Interviewer: What is the target, and where does the binder sit on it?

Designer: It is a phage head morphogenesis domain-containing protein from Notoacmeibacter ruber, or possibly one domain of it. A nanobody is modelled against a site of helices and loops. All structures and binding effects here are computed, and only experiments could confirm them.

Interviewer: The target sequence is: MLLPAESVPVIGWLRRELRLLIERKAIARQFNAIADEQWRKIVAQIGSQFPGPLTDRDRPNLSALRDEAISFRQVYVEERRKTPDISPEQAERQIACFERDLLKRFGADINAELQVGSGIPSYTWRFGPTCPDEYHEVREGEEFDWEKGFKDGYPGEFPTCDCYGEPLPFDDLGDEPEPEAEMDAEAGTTLNDR

The starting nanobody is: QVQLVESGGGLVQAGDSLRVSCAGSGFDDFIFALGWFRQAPGKEREFVASISAVGSTLYADSVRGRFTISRDNAESMMYLQMNSLKPEDTAVYYCAASWGFLAKYQSERFYQYWGQGTQVTVSS

The predicted pose of the binder on its target:
């Protein structure tokens, strides 16, 4: 039942495609695990403070973010394995490093999306112990809005940045955030369209 | 090092179409989303459109339906097709790149790399 050592080109192609499919499923499980862990951490950090308590019904569906990250990984792997000037062993080490950095980057993006999508508008910058950026270090404990961003960056903005945007509840005693709808509600009682 | 170079700007009349291009280099492992911004004289730079590495798009309300962003990953190119141009579209157009996966970021603060810009002038 053994195929000849010199298998036809289509068999080699099929082996590469099957490998990529298996790897896609494995990395998808890792992305999902990161998203689940980030959600549990956000839920715990908010507790009963506004906008919590959060439940799984409040969790945004971010499969599109995951799918884009997986697609980027697949492109990188295909190109790296074709690189003629490095050994296959070196290519696989580079792929492993890339995947590790991609998973870290995904964690940063999914953290931001989970917080915004569940009603948390702001964060406290937590400096990552392995982040190489001196300017990120001085931001430890500073407060930022997710939607406004920060001119000089955000936590996790580059692959080696392990800084974290810790959810910052708006309301510690019942205060509500200033939604755009409050201004629209005052204006929106007019009967212009009638 | 990531470099972005715009081209294809020029002088056109209202109602005309124009396509601006952005050529990228140094994109090896780090570029996920691309965007177009524009700055009219005396105004702040504003978001126009963005596109993710896999083709998801976002448009400013002022250009939706008239402009189309696209990318060619094989050639490391991004394009902005601008139809039904108005004098209000007169601006320097900048391409930008972000380390974000989704084309969700409308603020220039989320884009780490920028081109030098190409002038688009729309006369009546």
């Amino acid at each position: 039942m053994l195929l000849p050592a010199e298998s036809v080109p289509v068999i080699g192609w099929l082996r590469r495609e099957l490998r990529l499919l298996i790897e896609r499923k494995a990395i998808a499980r890792q992305f999902n695990a990161i998203a689940d862990e980030q959600w549990r951490k956000i839920v715990a950090q908010i507790g009963s403070q506004f906008p919590g308590p959060l439940t799984d019904r409040d969790r945004p569906n971010l499969s599109a973010l995951r799918d884009e990250a997986i697609s980027f990984r697949q492109v990188y792997v295909e190109e790296r394995r074709k690189t003629p000037d490095i050994s296959p062993e070196q290519a696989e080490r580079q792929i492993a490093c890339f995947e590790r950095d991609l998973l870290k980057r995904f964690g940063a993006d999914i953290n931001a999306e989970l917080q915004v999508g569940s009603g948390i508008p702001s964060y406290t910058w937590r400096f990552g112990p392995t982040c190489p950026d001196e300017y990120h270090e001085v931001r430890e404990g500073e407060e930022f809005d997710w939607e406004k961003g920060f001119k000089d960056g955000y936590p996790g903005e580059f692959p080696t940045c392990d800084c974290y945007g810790e959810p910052l509840p708006f309301d510690d005693l019942g205060d509500e955030p200033e939604p755009e709808a409050e201004m629209d509600a005052e204006a929106g009682t007019t009967l212009n369209d009638r | 090092q990531v470099q972005l170079v715009e081209s294809g700007g020029g002088l056109v009349q209202a109602g005309d179409s124009l396509r601006v291009s952005c050529a990228g280099s140094g994109f090896d492992d780090f570029i996920f989303a691309l965007g177009w911004f524009r700055q009219a004289p005396g105004k702040e730079r504003e978001f126009v459109a963005s596109i993710s590495a896999v083709g998801s798009t976002l448009y400013a309300d002022s250009v939706r339906g008239r402009f189309t962003i696209s990318r060619d990953n094989a050639e490391s190119m991004m394009y902005l097709q601008m139809n039904s141009l108005k004098p209000e579209d007169t601006a320097v157009y900048y391409c930008a790149a972000s380390w974000g996966f989704l084309a969700k970021y409308q603020s220039e603060r989320f884009y780490q790399y920028w081109g030098q810009g190409t002038q688009v002038t729309v006369s009546s």

With each chain numbered sequentially, what does the binder edit pair F32M/F101Y do?

Designer: It is predicted to be harmful. Binder F32 in CDR1 has no steady contact, while F101 in CDR3 packs against target A69, L102, R105 and F106, with a backbone hydrogen bond to D109. The edited design has no reliable pose, and neither edit can be singled out.

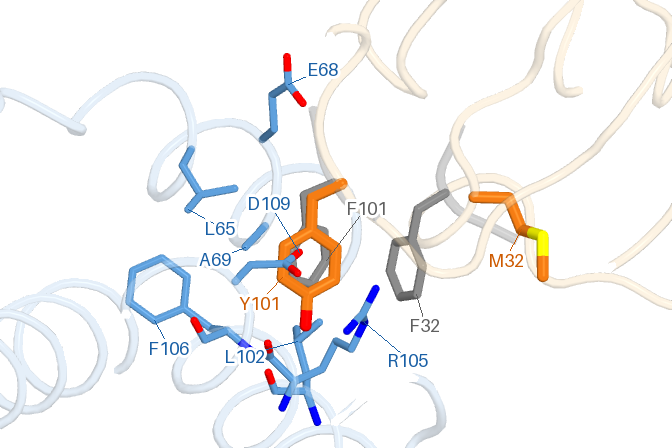
F32M/F101Y is overlaid on the earlier pose near target A69, L102 and F106, with old side chains gray, new ones orange and target residues blue. Dashes in these pictures mark polar contacts in a single prediction; the text follows the consensus of the predictions, so the two can differ.

Interviewer: What about L102N in the binder's CDR3?

Designer: The predicted effect is negative. The leucine rests on target L65 and E68, and with asparagine the binder cannot be placed confidently. Losing that packing may be costly in this setting.

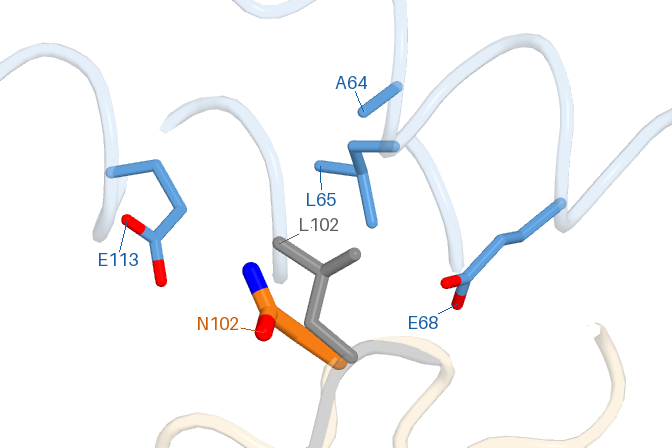
L102N is overlaid on the earlier pose near target L65, E68 and E113.

Interviewer: And V54T/F110W/Q112R?

Designer: Together they are expected to enhance affinity, and this becomes the working design. In CDR2, V54 lay against target E68, whereas T54 meets S71, F72 and V75. In CDR3, F110 had no steady partner, but the larger W110 reaches target F150. Position 112 only grazes the target either way.

The pose also shifts. Binder F30 gains target F98, D101 and L102, while binder S52 loses its hydrogen bond to target E68 and some CDR3 packing disappears. Better coverage of hydrophobic surface may explain the gain, though no edit is isolated.

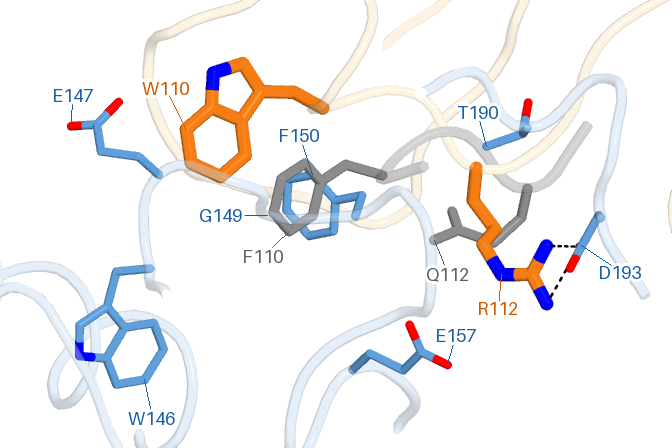
F110W and Q112R are shown with target W146, F150 and E157.

Interviewer: How does D29L/Y105N/W110K fare?

Designer: It is predicted to destabilize the complex. Binder D29 in CDR1 packs on target Y76 and F98, and binder W110 on target F150, while Y105 in CDR3 has no steady contact. The new pose is uncertain, so lost aromatic packing is only one possible cause.

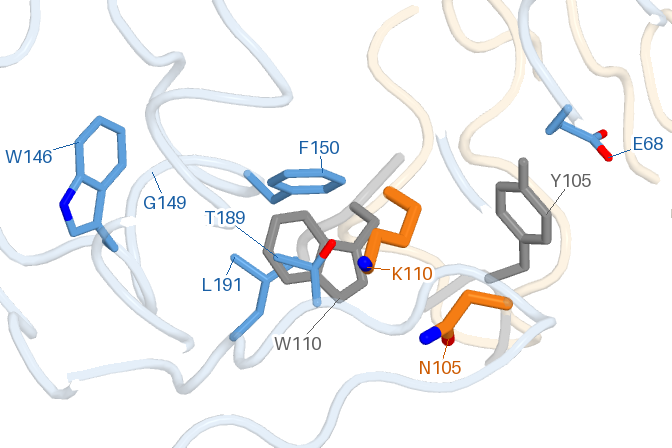
W110K and Y105N are shown with target E68, W146 and F150.

Interviewer: What does R109G do?

Designer: It is expected to reduce affinity. This CDR3 arginine forms a salt bridge with target E147 and hydrogen-bonds to its backbone. Glycine has no side chain to do either, which may be why no clear pose emerges.

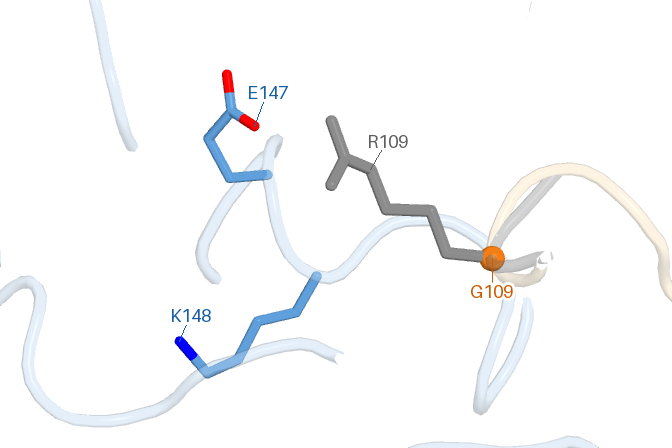
R109G is overlaid on the earlier pose beside target E147 and K148.

Interviewer: And W99V/F101K/Y111L, all in CDR3?

Designer: The predicted effect is strongly negative, with no dependable pose. Binder W99 lies against target E157 and F158, binder F101 against target L65, F72, L102 and D109, and binder Y111 only brushes target F150. Removing rings while putting a charge among hydrophobic residues is plausibly costly.

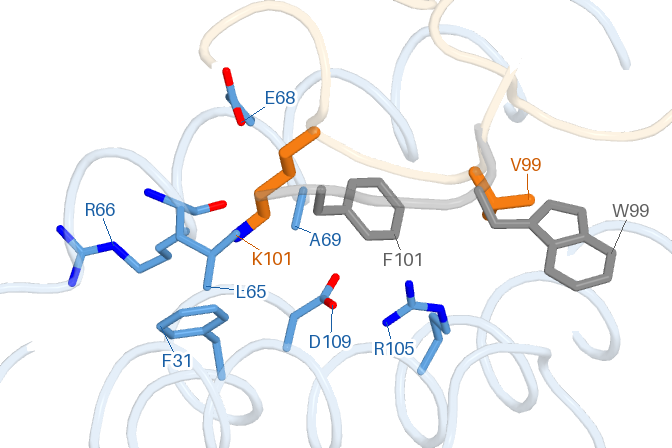
W99V and F101K are overlaid on the earlier pose near target L65, R105 and D109.

Interviewer: What happens with D29W?

Designer: It is predicted to be harmful. The aspartate sits against target Y76 and F98, but tryptophan finds no steady partner, perhaps because it is too bulky. In the shifted pose, binder D28 gains a salt bridge with target R80, while binder F30 trades target F98, D101 and L102 for V75 and E79.

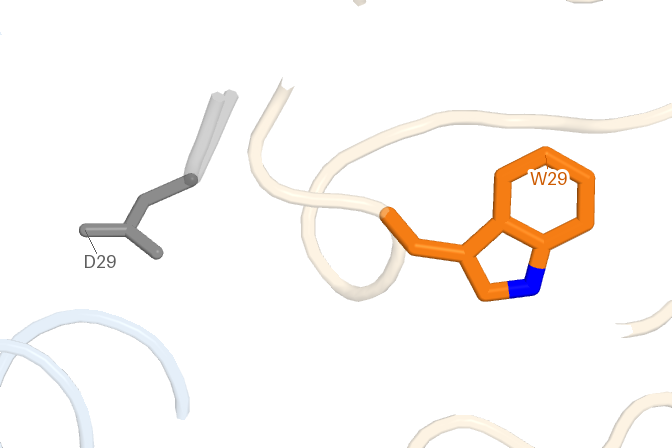
D29W is shown with the old binder laid onto the new pose and no target residue close enough to draw.

Interviewer: What about F101V alone?

Designer: It is expected to reduce affinity sharply. Short, branched valine probably cannot fill the space the ring occupies among target L65, F72 and L102, though its own placement is unresolved.

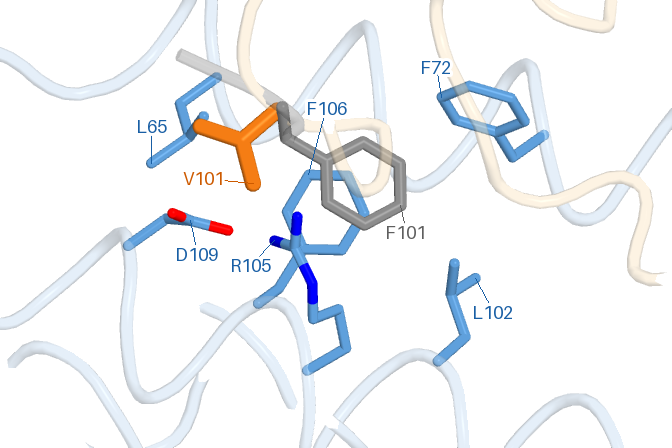
F101V is shown with target L65, F72, L102 and F106.

Interviewer: And T54I/A103V?

Designer: The predicted effect is negative. Binder T54 touches target S71, F72 and V75, while A103 in CDR3 has no steady contact. Both edits add bulk and one removes a hydroxyl, but without a trustworthy pose the cause stays open.

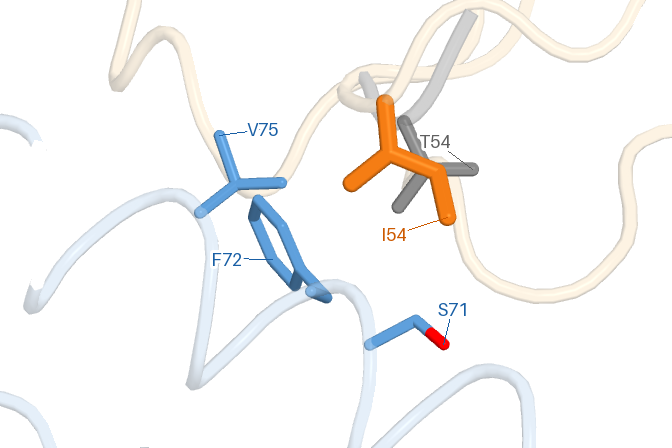
T54I is overlaid on the earlier pose beside target S71, F72 and V75.

Interviewer: How does F30K/T54L/R112Q compare?

Designer: It is predicted to be very harmful, and its pose is uncertain. Lysine replaces a ring lying on target F98, D101, L102 and P159, leucine enlarges the side chain facing target F72, and glutamine removes a charge near target E157. Any of these could contribute.

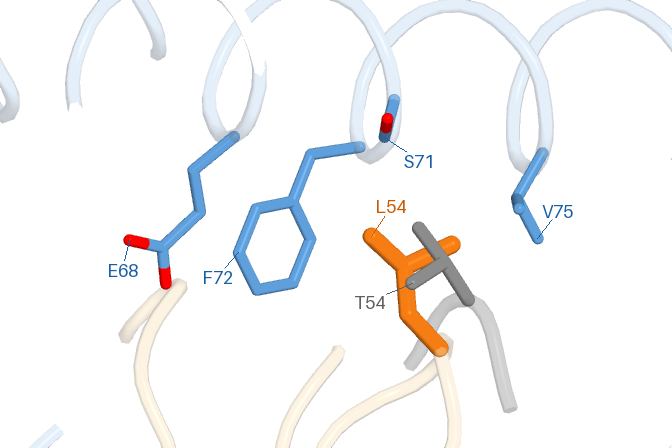
T54L is shown with target E68, S71, F72 and V75.

Interviewer: What about F101W/Y111F/R112I?

Designer: It is predicted to destabilize the complex greatly. Binder Y111 and R112 touch the target only lightly, whereas F101 nestles among target L65, F72 and L102. Tryptophan may be too large there, but no reliable pose confirms that.

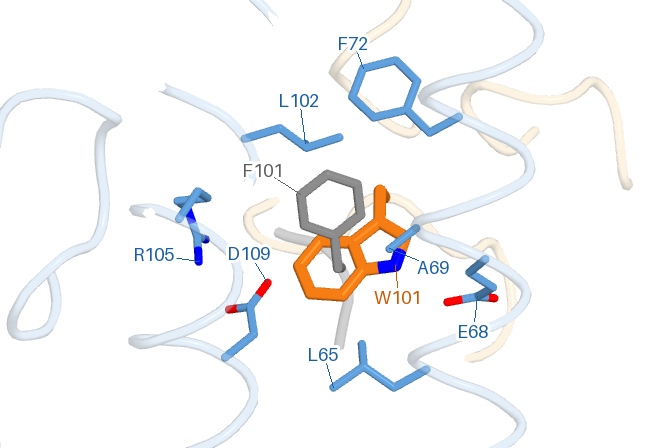
F101W is overlaid on the earlier pose near target L65, F72 and L102.

Interviewer: And W99Y/F101L?

Designer: The pair is predicted to be helpful and joins the working design. Position 99 exchanges target E157 and F158 for packing and a backbone hydrogen bond with R105. Binder L101 keeps target L65 and the backbone bond to D109, and meets A69 and F106 instead of F72 and L102. Binder R112 also gains target D152. Leucine may suit this hydrophobic patch in both reach and shape, but the credit belongs to the pair.

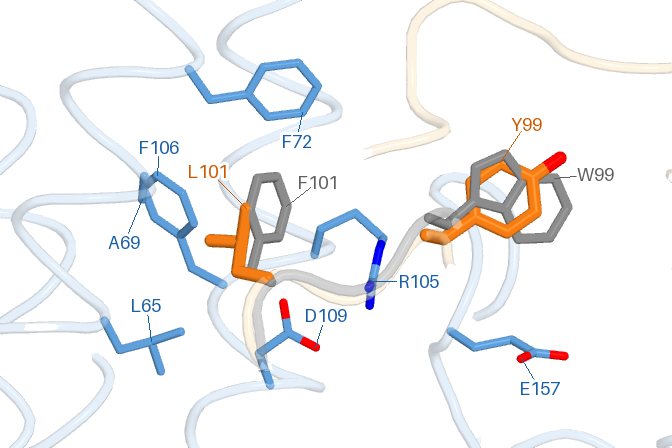
W99Y/F101L is shown with target L65, A69, R105, F106 and D109.

Interviewer: What does R112D do?

Designer: Its predicted effect is strongly negative. In the working design, the arginine forms a salt bridge with target E157, hydrogen-bonds to the K151 backbone and lies along D152 and G153. Aspartate puts a negative charge beside E157, and the likely repulsion and lost contacts seem to outweigh hydrogen bonds gained elsewhere.

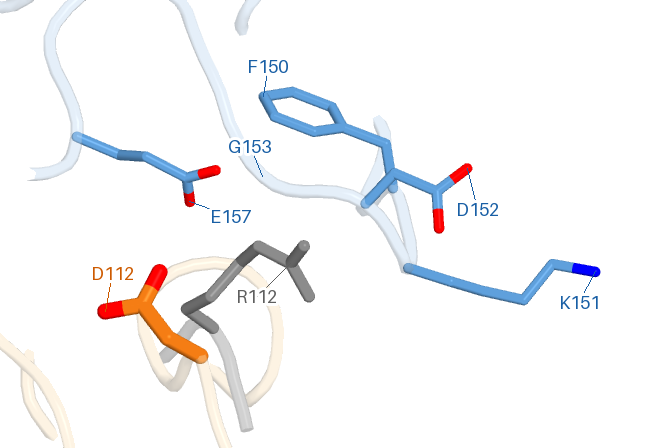
R112D is shown with target K151, D152, G153 and E157.

Interviewer: How about L101D/Y105M?

Designer: This design is expected to reduce affinity greatly, and it has no settled pose. Binder L101 packs against target L65, A69 and F106, while binder Y105 only skims L65. A carboxylate in that nonpolar patch is a plausible problem, although the edits are not separated.

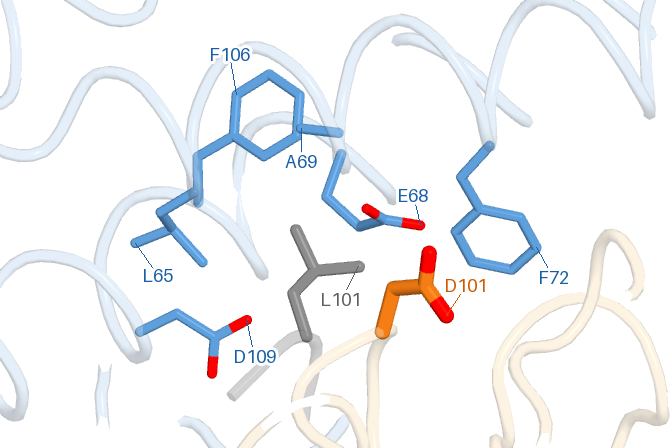
L101D is overlaid on the earlier pose near target L65, A69, F106 and D109.

Interviewer: And L58F/Y99D/Y105F?

Designer: They are predicted to be very harmful. Binder L58 in CDR2 and Y105 make little or no contact, while Y99 lies against target R105. Losing that ring may matter most, but the new contacts cannot be established.

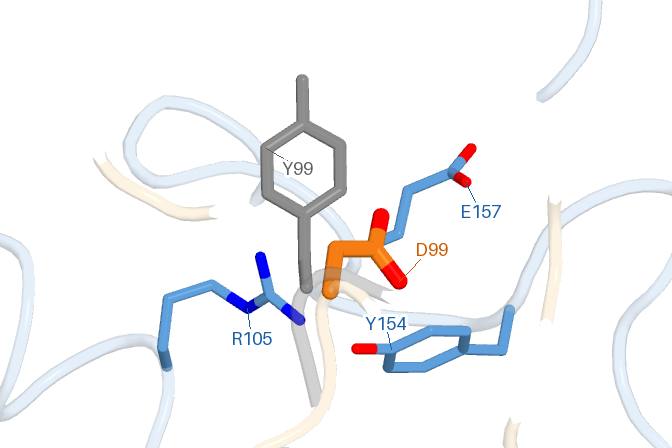
Y99D is shown with target R105, Y154 and E157.

Interviewer: What happens with F30V?

Designer: It is predicted to be harmless but no better, so the working design keeps F30. Valine gives up the packing on target F98, D101, L102 and P159 and makes a backbone hydrogen bond to R105. Binder Y99 picks up target P159, and binder L101 moves from target L65 to L102. These adjustments may compensate.

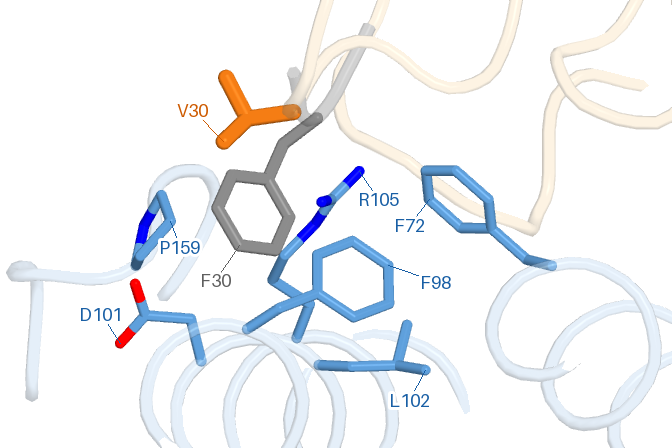
F30V is shown with target F98, D101, L102, R105 and P159.

Interviewer: What does binder L102N do in this working design?

Designer: Here it is predicted to stabilize the complex, and it is carried forward. The leucine lay against target L65 and E113, and asparagine stays on E113 while adding a hydrogen bond to it. Binder Y99 gains target E157, and binder L101 loses target L65. The same edit is predicted to be harmful in the starting design, where the leucine faces L65 and E68, so the amide probably pays off only with a suitable partner in reach.

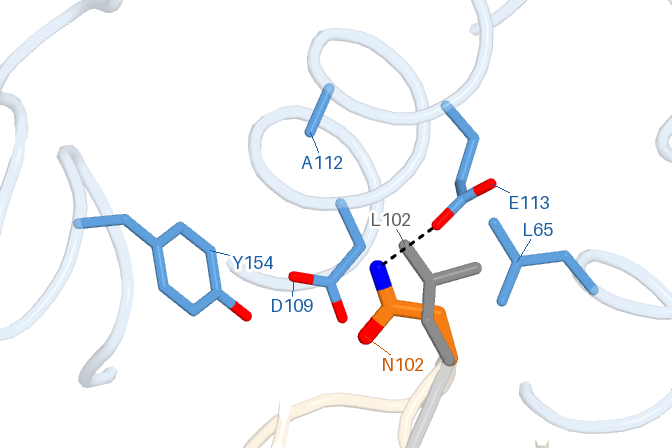
L102N is shown with target L65, D109 and E113.

Interviewer: And G100E?

Designer: It is expected to reduce affinity sharply. This CDR3 glycine lightly touches target R105, D109 and Y154. Glutamate may crowd the space, repel D109 or strain the loop, and no convincing pose distinguishes these possibilities.

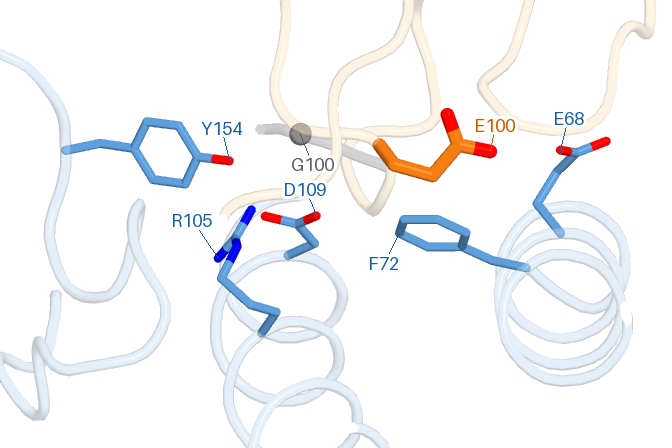
G100E is overlaid on the earlier pose near target R105, D109 and Y154.

Interviewer: Which design comes out best overall?

Designer: The one carrying V54T/W99Y/F101L/L102N/F110W/Q112R. Its predicted effect relative to the start is strongly positive, with moderate confidence in the modelled interface.

Its sequence is: QVQLVESGGGLVQAGDSLRVSCAGSGFDDFIFALGWFRQAPGKEREFVASISATGSTLYADSVRGRFTISRDNAESMMYLQMNSLKPEDTAVYYCAASYGLNAKYQSERWYRYWGQGTQVTVSS

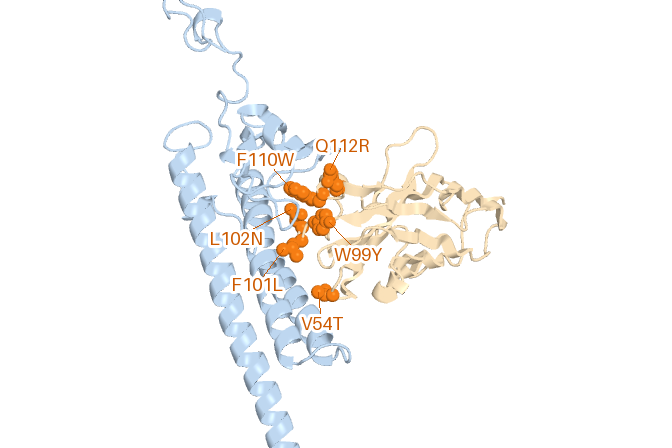
The whole final complex is shown with the target pale blue, the binder pale orange and side chains that differ from the start as orange spheres.

Interviewer: So what does this target want from a binder?

Designer: The predictions favor hydrophobic packing on its helices and positive charge toward its acidic loop residues. On the helices, they favor binder L101 against target F72, L102 and F106, a small threonine at binder 54, and asparagine at binder 102 when it can reach target E113. Binder Y99 and L101 also supply backbone hydrogen bonds to target R105 and D109. Toward the loops, they favor aromatic rings at binder 99 and 110, and arginines at 109 and 112 paired with target E147 and E157. The choices at 54, 99 and 110, and leucine at 101, rest on combined edits.

Binder position 30 tolerates phenylalanine or valine. The predictions argue against tryptophan at 29, glutamate in place of G100, valine or probably any charge at 101, removing the side chain at 109, and reversing the charge at 112.